The target is a KH domain-containing protein from an unclassified Campylobacter.

Target sequence: MVKEFIFTYAKTIAANPERLEIFVEEKENNLIDIVIMATKIDAGRLIGKSGKIITAIKTIAVNHKNTQKLNYKITVKTFDE

Starting antibody Fv, with heavy (HC) and light (LC) chains each numbered sequentially: VH: QVQLVQSGAEVKKPGSSVKVSCKASGGIFGDLDISWVRQAPGQGLEWMGWISFSDGKANYAQKFQGRVIITADESSNTAYMELNSLKSEDTAVYYCAKLFAYLSARAPGSKPNVISIWGQGTMVTVSS VL: DIVLTQTPLSLPVSLGDQASISCRSSQSVEDSDGYYSLHWYLQKPGQSPKLLIYKALIQASGVPDRFSGSGSGTDFTLKISRVEAEDLGVYFCSQSNSDRRTTFGAGTKLELK

Modelled complex:
């Protein structure tokens, strides 16, 4: 659900959408860790100037309909880390 | 808080069966896929199989094919592992564990194969 | 089945040492996504295993930066840049490539000298 929504949004931003991957870790205390794997160029696009794009992605996740209060941490990483 | 809570310890006789439950609770994100892994005392980890709650299909390790039945109840977010024809060498701690939710543009439809959250374990002792 | 061979089986260290644990697979663990489906877990005494590194390279959330994974093909390494007391326990590598069957290495016990 939310992972598909975030993935679709990230594809509209990426120059290389075919290289995107998303991993979702469900952690303690209703924490959801989302790792977006991208090329170096697209990591910059997904973070955006002053973090504005990654903040928008987090806002989408928080405001997506769900019946539980969930906390999100969203990290963008590159393939050659 | 996301947790996997397993049923309590069991003592069984050879030739009998055991059924261990694993209930997922808290905020669940994406499909729920559960793997089962056991650990005999002082030994390493041994994978038994996994199940997807979305289609109810189980996949078994070759060693356990025909002796293990893994099932899921989506309405209660509970997985079950039943091991039949118990022997003393089946004495172990049995773990359930959640697989990552995952999407890939290069491999659409691929299943997650990374174990992330583990249950507390269920000790099963098989003795006469 | 893919066999994972860990070396060493026991690794005595002093706190602050660098530690390095090897995992070798009997065949490639490259998945269709282009990553290696090779993962690392730590099991402390009396506890369930905990994921440290997945897909050979990616730190799980909450894992300290002193843990790193590397490798390709059949040869993989977990490194701990400075061992701390909470790092002691048994480290397992794991894979689930090809036919989606999971196997584990035998484990490496990280212990004080």
């Amino acid at each position: 659900m939310v992972k598909e929504f975030i993935f679709t949004y990230a594809k509209t931003i990426a120059a290389n959408p075919e290289r995107l991957e998303i991993f979702v870790e469900e952690k303690e205390n209703n924490l959801i860790d989302i790792v977006i794997m991208a090329t170096k160029i697209d990591a910059g696009r997904l973070i955006g100037k002053s973090g504005k794009i990654i903040t928008a992605i987090k806002t989408i996740a928080v405001n997506h309909k769900n019946t539980q209060k969930l906390n999100y941490k969203i990290t963008v990483k590159t393939f050659d880390e | 808080q996301v947790q996997l809570v397993q049923s309590g310890a069991e003592v069984k006789k050879p030739g009998s069966s055991v059924k261990v439950s694993c209930k997922a609770s808290g905020g669940i994100f994406g499909d729920l896929d559960i793997s089962w892994v056991r650990q005999a005392p002082g030994q390493g980890l041994e994978w038994m199989g996994w199940i997807s709650f979305s289609d109810g299909k189980a996949n078994y390790a070759q060693k356990f094919q025909g002796r293990v039945i893994i099932t899921a109840d989506e309405s209660s977010n509970t997985a079950y592992m039943e091991l039949n024809s118990l022997k003393s060498e089946d004495t172990a701690v049995y773990y359930c564990a959640k697989l990552f939710a995952y999407l890939s543009a290069r491999a659409p439809g691929s299943k997650p194969n990374v174990i992330s959250i583990w249950g507390q374990g269920t000790m099963v002792t098989v003795s006469s | 089945d893919i066999v994972l061979t860990q070396t060493p089986l026991s690794l005595p260290v002093s706190l602050g040492d660098q530690a390095s644990i090897s995992c070798r697979s009997s065949q490639s663990v490259e998945d269709s996504d282009g990553y290696y489906s090779l993962h690392w877990y730590l099991q402390k005494p009396g506890q369930s295993p905990k994921l440290l590194i997945y897909k050979a390279l990616i730190q799980a959330s909450g894992v300290p930066d002193r843990f790193s994974g590397s490798g390709s093909g059949t040869d993989f390494t977990l490194k701990i840049s400075r061992v701390e007391a909470e790092d002691l326990g048994v480290y397992f590598c794991s894979q689930s490539n090809s036919d989606r069957r999971t196997t584990f290495g035998a484990g490496t016990k990280l212990e004080l000298k």

All structures and binding outcomes here are computational predictions, and none has been measured.

## HC I28L + I117L

HC I28 in CDR-H1 only grazes target E26 and Q68, while HC I117 in CDR-H3 has no lasting contact with the target. What does leucine at both positions do?

The mutant performs about as well as the starting design in silico, so that design remains the baseline. HC L28 packs against target L70 and hydrogen-bonds through its backbone to Q68, while HC L117 makes no steady contact. Together, these conservative swaps seem to matter little.

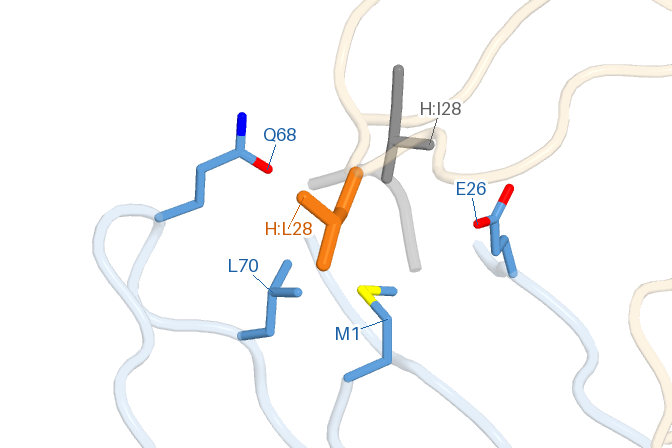
HC I28L near target E26, Q68 and L70, with the old side chain in gray, the new one in orange and target residues in blue. In every panel, a dashed line is a polar contact in that particular model; the discussion ignores those that don't recur across predictions.

## HC F100L

HC F100 in CDR-H3 rests against E25 on a target strand. How does a smaller, nonaromatic side chain fare?

The modelled interaction gets stronger, and F100L joins the baseline. Leucine still packs against target E25, which now also gains packing and a hydrogen bond from LC Y54. The LC Q59 backbone bonds to target K77 as well. Removing the ring may let the light chain settle closer.

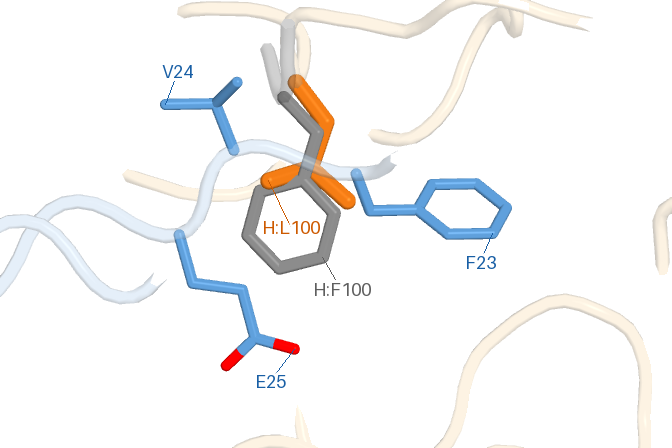
HC F100L with target F23, V24 and E25.

## HC V114I

HC V114 in CDR-H3 makes no steady contact with the target. Can one extra carbon make a difference?

This mutant outperforms the baseline in silico and replaces it. HC I114 reaches target F23, an aromatic residue on the same strand as E25. The added length probably extends the hydrophobic packing around that ring.

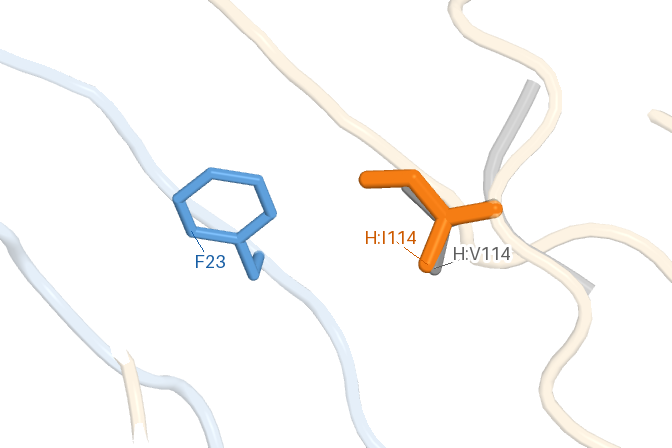
HC V114I with target F23.

## HC L100R

HC L100 now lies against target F23 and E25. What happens with a positively charged arginine beside that glutamate?

The modelled interaction becomes much weaker, and leucine stays. HC R100 does form a salt bridge with target E25, but it no longer packs on F23. LC Y54 also loses its hold on target E25, and LC I58 its contact with F23. The salt bridge apparently cannot repay the disruption of this shared patch.

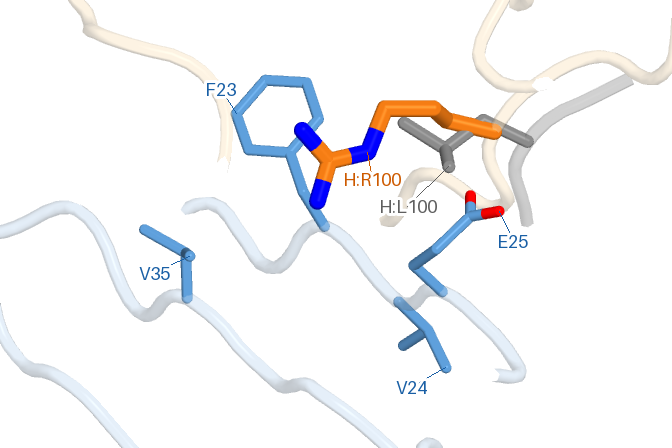
HC L100R with target F23, V24, E25 and V35.

## HC A101T

HC A101 in CDR-H3 touches target V24, and their backbones share a hydrogen bond. What comes of putting threonine here?

The modelled interaction is essentially unchanged, so the baseline keeps alanine. HC T101 preserves the backbone bond and packs against target K3 as well as V24. This position probably contributes mainly through its backbone, which both residues can supply.

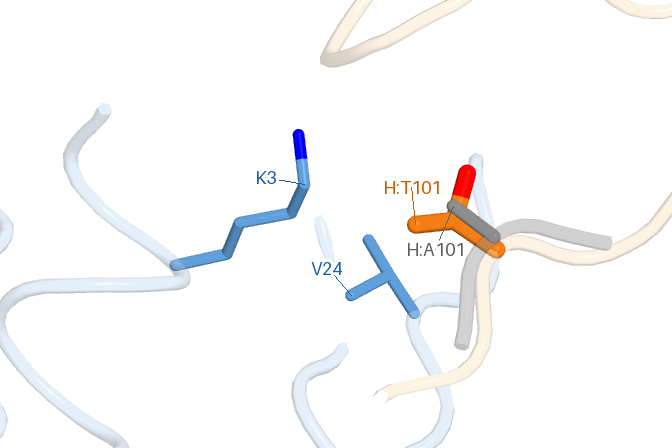
HC A101T with target K3 and V24.

## HC L103F

HC L103 in CDR-H3 packs against K3, E4 and F7 of a target helix, and its backbone bonds to that of target I22. How does phenylalanine compare?

It underperforms the baseline in silico by a wide margin and is dropped. HC F103 keeps the backbone bond and touches target K3, E4 and I22, but loses F7. The rigid ring may be too bulky to sit well between helix and strand.

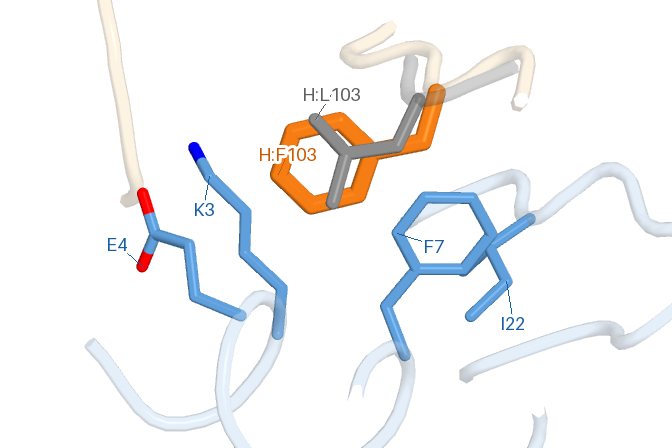
HC L103F with target K3, E4, F7 and I22.

## HC A105F

HC A105 in CDR-H3 touches target E18 and makes a backbone-to-backbone hydrogen bond with target L20. What is the effect of an aromatic ring here?

The modelled interaction weakens, so alanine is retained. HC F105 reaches target K11 and P17 in addition to E18, but the bond to L20 disappears. Accommodating the ring probably shifts the loop, and the largely polar surroundings may offer it little in return.

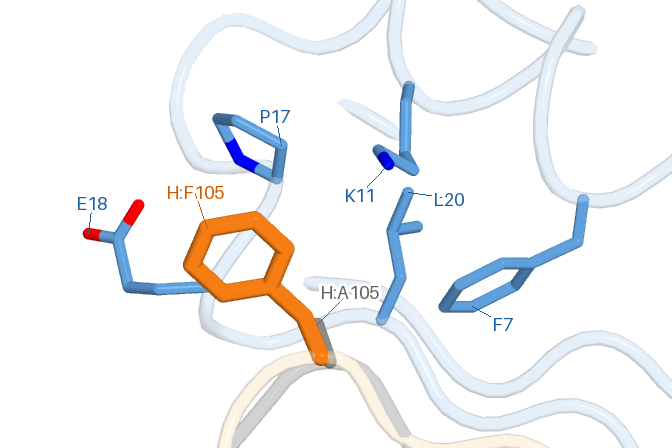
HC A105F with target K11, P17, E18 and L20.

## HC Y102S + S116Y

In CDR-H3, HC Y102 packs against target E21 and F23 and hydrogen-bonds to E21, whereas HC S116 has no stable contact. What if the two positions trade side chains?

The double mutant outperforms the baseline in silico, and both mutations are carried forward. HC S102 retains only the contact with target F23, while HC Y116 packs on target E25 and hydrogen-bonds to the E26 backbone. LC D33 and Y35 pick up target R19, and HC R106 no longer sits close to that like charge. The bond from HC A105 to target L20 is lost. The gain could come from the new tyrosine, the rearrangement near target R19 or both, since neither mutation is tested alone.

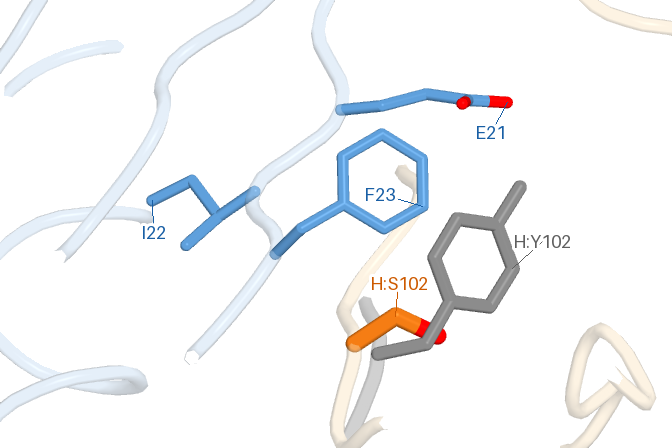
HC Y102S with target E21, I22 and F23.

## HC A101E

HC A101 now holds target V24 only through its backbone bond, with target K3 nearby. How does glutamate do here?

In silico, the mutant is level with the baseline, which stays as it is. HC E101 keeps the bond, packs against target K3 and V24, and forms a salt bridge with K3. That charge pair may barely offset the cost of shedding water. The similar results for alanine, threonine and glutamate again point to the backbone as the main contributor.

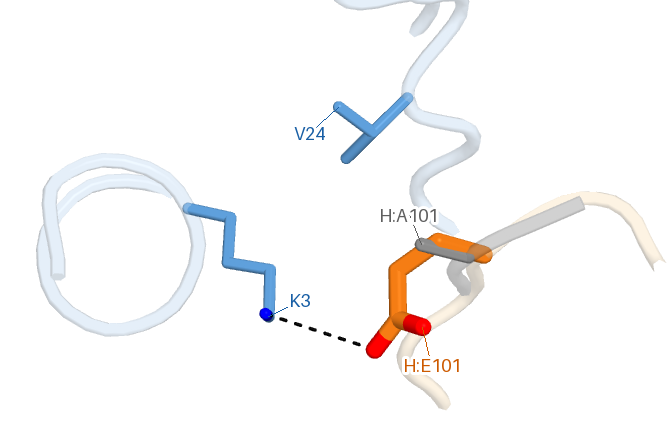
HC A101E with target K3 and V24.

## HC L103V

HC L103 still touches target K3, E4 and F7 and bonds to the I22 backbone. What does shortening it to valine do?

The modelled interaction strengthens, making this mutant the baseline. HC V103 keeps target K3, F7 and the backbone bond, and exchanges packing on E4 for packing on I22. Elsewhere, HC F29 gains contact with target V2, while LC Y35 loses a hydrogen bond to R19. Valine is compact and favors an extended backbone, which may suit pairing with the target strand.

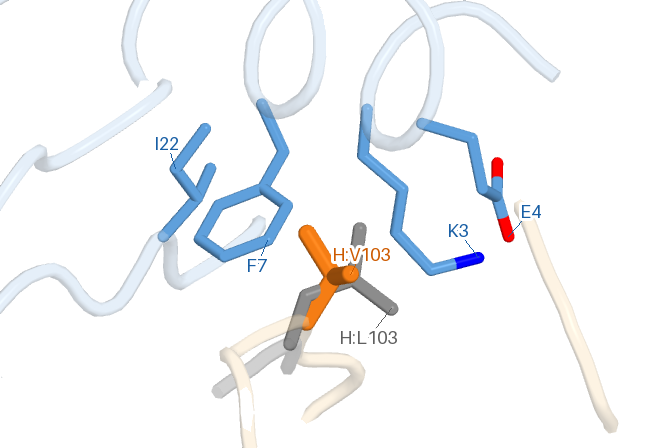
HC L103V with target K3, E4, F7 and I22.

## LC D33N

LC D33 in CDR-L1 makes a backbone hydrogen bond to target R19 and sits near the like-charged target E21. Does removing its charge matter?

The modelled interaction hardly changes, and the mutation is not kept. LC N33 preserves the bond to target R19 and adds one to E21. However, LC D31 now lies close to target E21, so the repulsion may simply have moved to another residue.

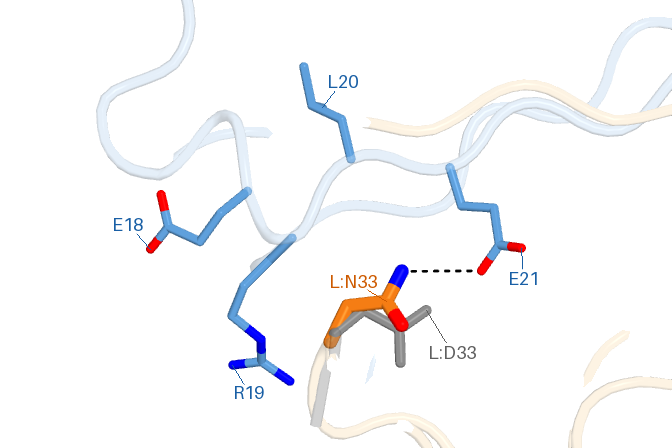
LC D33N with target E18, R19, L20 and E21.

## HC V103D

HC V103 packs against target K3, F7 and I22, with a backbone bond to I22. How does aspartate, similar in size but charged, fare next to that lysine?

The mutant underperforms in silico, leaving valine in place. HC D103 forms a salt bridge with target K3 and keeps the F7 contact and backbone bond, but stops packing on I22. HC R106 also loses its salt bridge with target E21. A carboxylate is probably costly to bury in this partly hydrophobic site.

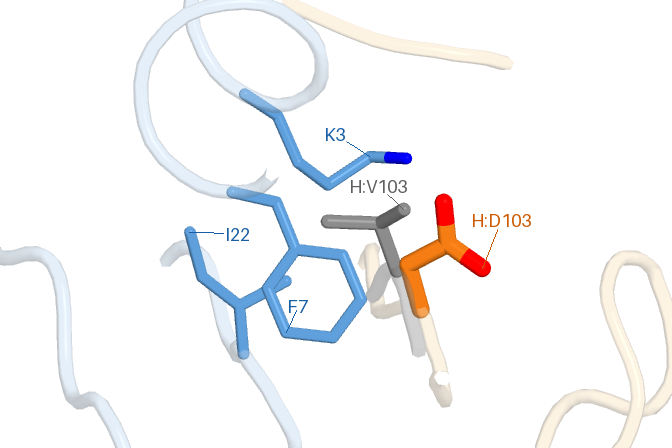
HC V103D with target K3, F7 and I22.

## HC V103E

The baseline again offers HC V103 against target K3, F7 and I22. What about glutamate, with its longer reach?

Here too the modelled interaction gets weaker, and valine remains. HC E103 keeps valine's packing partners and backbone bond and adds a salt bridge with target K3, but its charge comes close to target E4. Since both acids do worse, the likelier common cause is a negative charge beside hydrophobic residues, with E4 perhaps adding repulsion here.

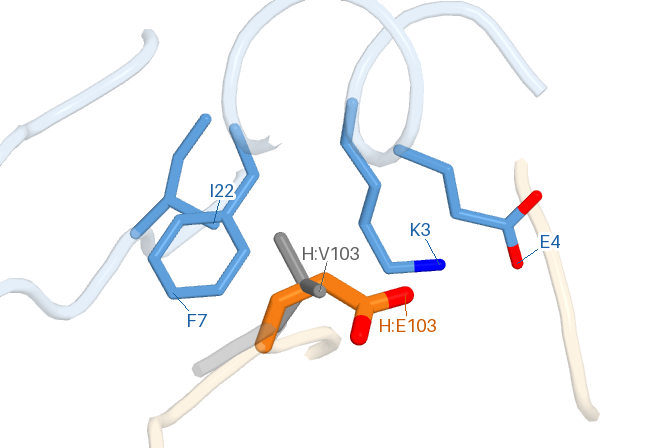
HC V103E with target K3, E4, F7 and I22.

## HC K98Q

HC K98, at the base of CDR-H3, forms a salt bridge with target E26. What follows when neutral glutamine takes its place?

The mutant roughly matches the baseline in silico and is not adopted. HC Q98 has no steady target contact. HC I28 now engages target E26, and HC Y116 moves its hydrogen bond to E25, which LC Y54 stops bonding to. The salt bridge may contribute little, or these shifts may compensate for it.

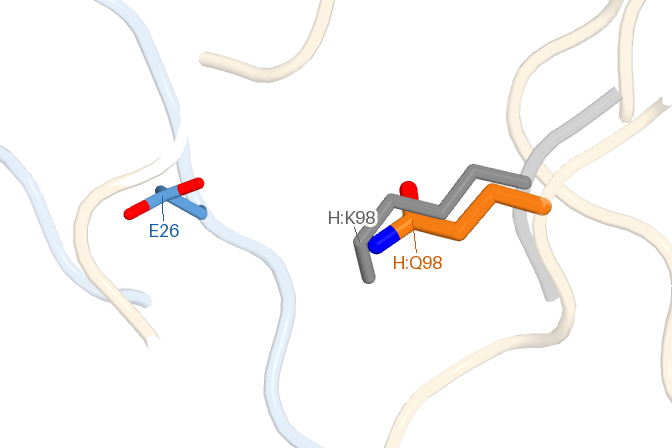
HC K98Q with target E26.

## LC L57R

LC L57 in CDR-L2 packs against F79, near the target's C-terminus. How does arginine compare?

There is no clear change in the modelled interaction, so the baseline keeps leucine. LC R57 still packs on target F79 and forms no salt bridge with neighboring D80. Arginine's hydrocarbon stem can probably stand in for leucine here.

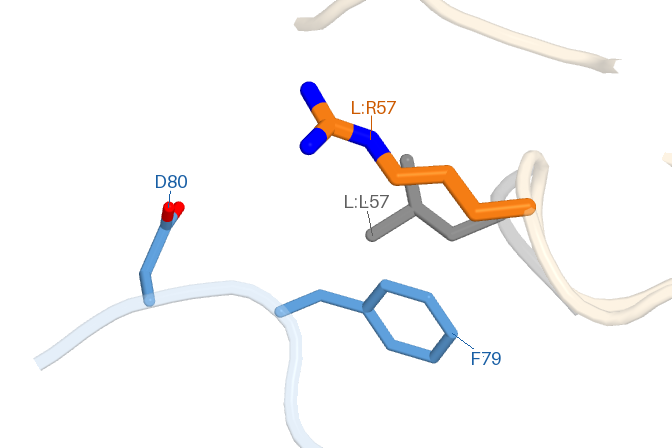
LC L57R with target F79 and D80.

## The final design

The best design carries HC F100L + Y102S + L103V + V114I + S116Y. It far outperforms the starting design in silico, and its interface is predicted with confidence.

Final sequence: VH: QVQLVQSGAEVKKPGSSVKVSCKASGGIFGDLDISWVRQAPGQGLEWMGWISFSDGKANYAQKFQGRVIITADESSNTAYMELNSLKSEDTAVYYCAKLLASVSARAPGSKPNIIYIWGQGTMVTVSS VL: DIVLTQTPLSLPVSLGDQASISCRSSQSVEDSDGYYSLHWYLQKPGQSPKLLIYKALIQASGVPDRFSGSGSGTDFTLKISRVEAEDLGVYFCSQSNSDRRTTFGAGTKLELK

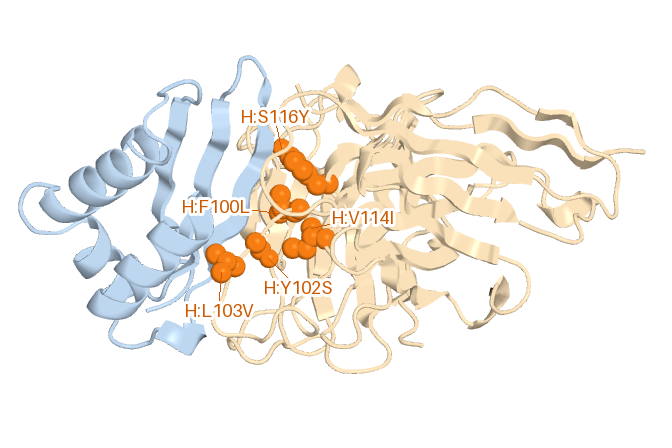
The final complex, with the target in pale blue, the binder in pale orange and side chains that differ from the start as orange spheres.

## What this target wants

The predictions favor a binder that runs CDR-H3 along the target strand from E21 to E26, with HC 101 and 103 bonding to the backbones of target V24 and I22. HC 101 tolerates alanine, threonine or glutamate. HC 103 does best with compact, nonpolar valine against target K3, F7 and I22.

Target F23 and E25 form the other central patch. Here the models prefer leucine at HC 100 and isoleucine at HC 114, alongside LC Y54 and I58. Serine at HC 102 and tyrosine at HC 116 are favored as a pair. Farther out, HC F29 packs around target V2, V24 and I32, while HC R106 and LC K55 pair with target E21, though none of these binder residues is varied.

The predictions argue against phenylalanine at HC 100, 103 or 105, arginine at HC 100, and acids at HC 103. No mutant whose new side chain forms a salt bridge improves predicted binding, so well-fitted packing and the backbone bonds along the strand appear to be the better priorities.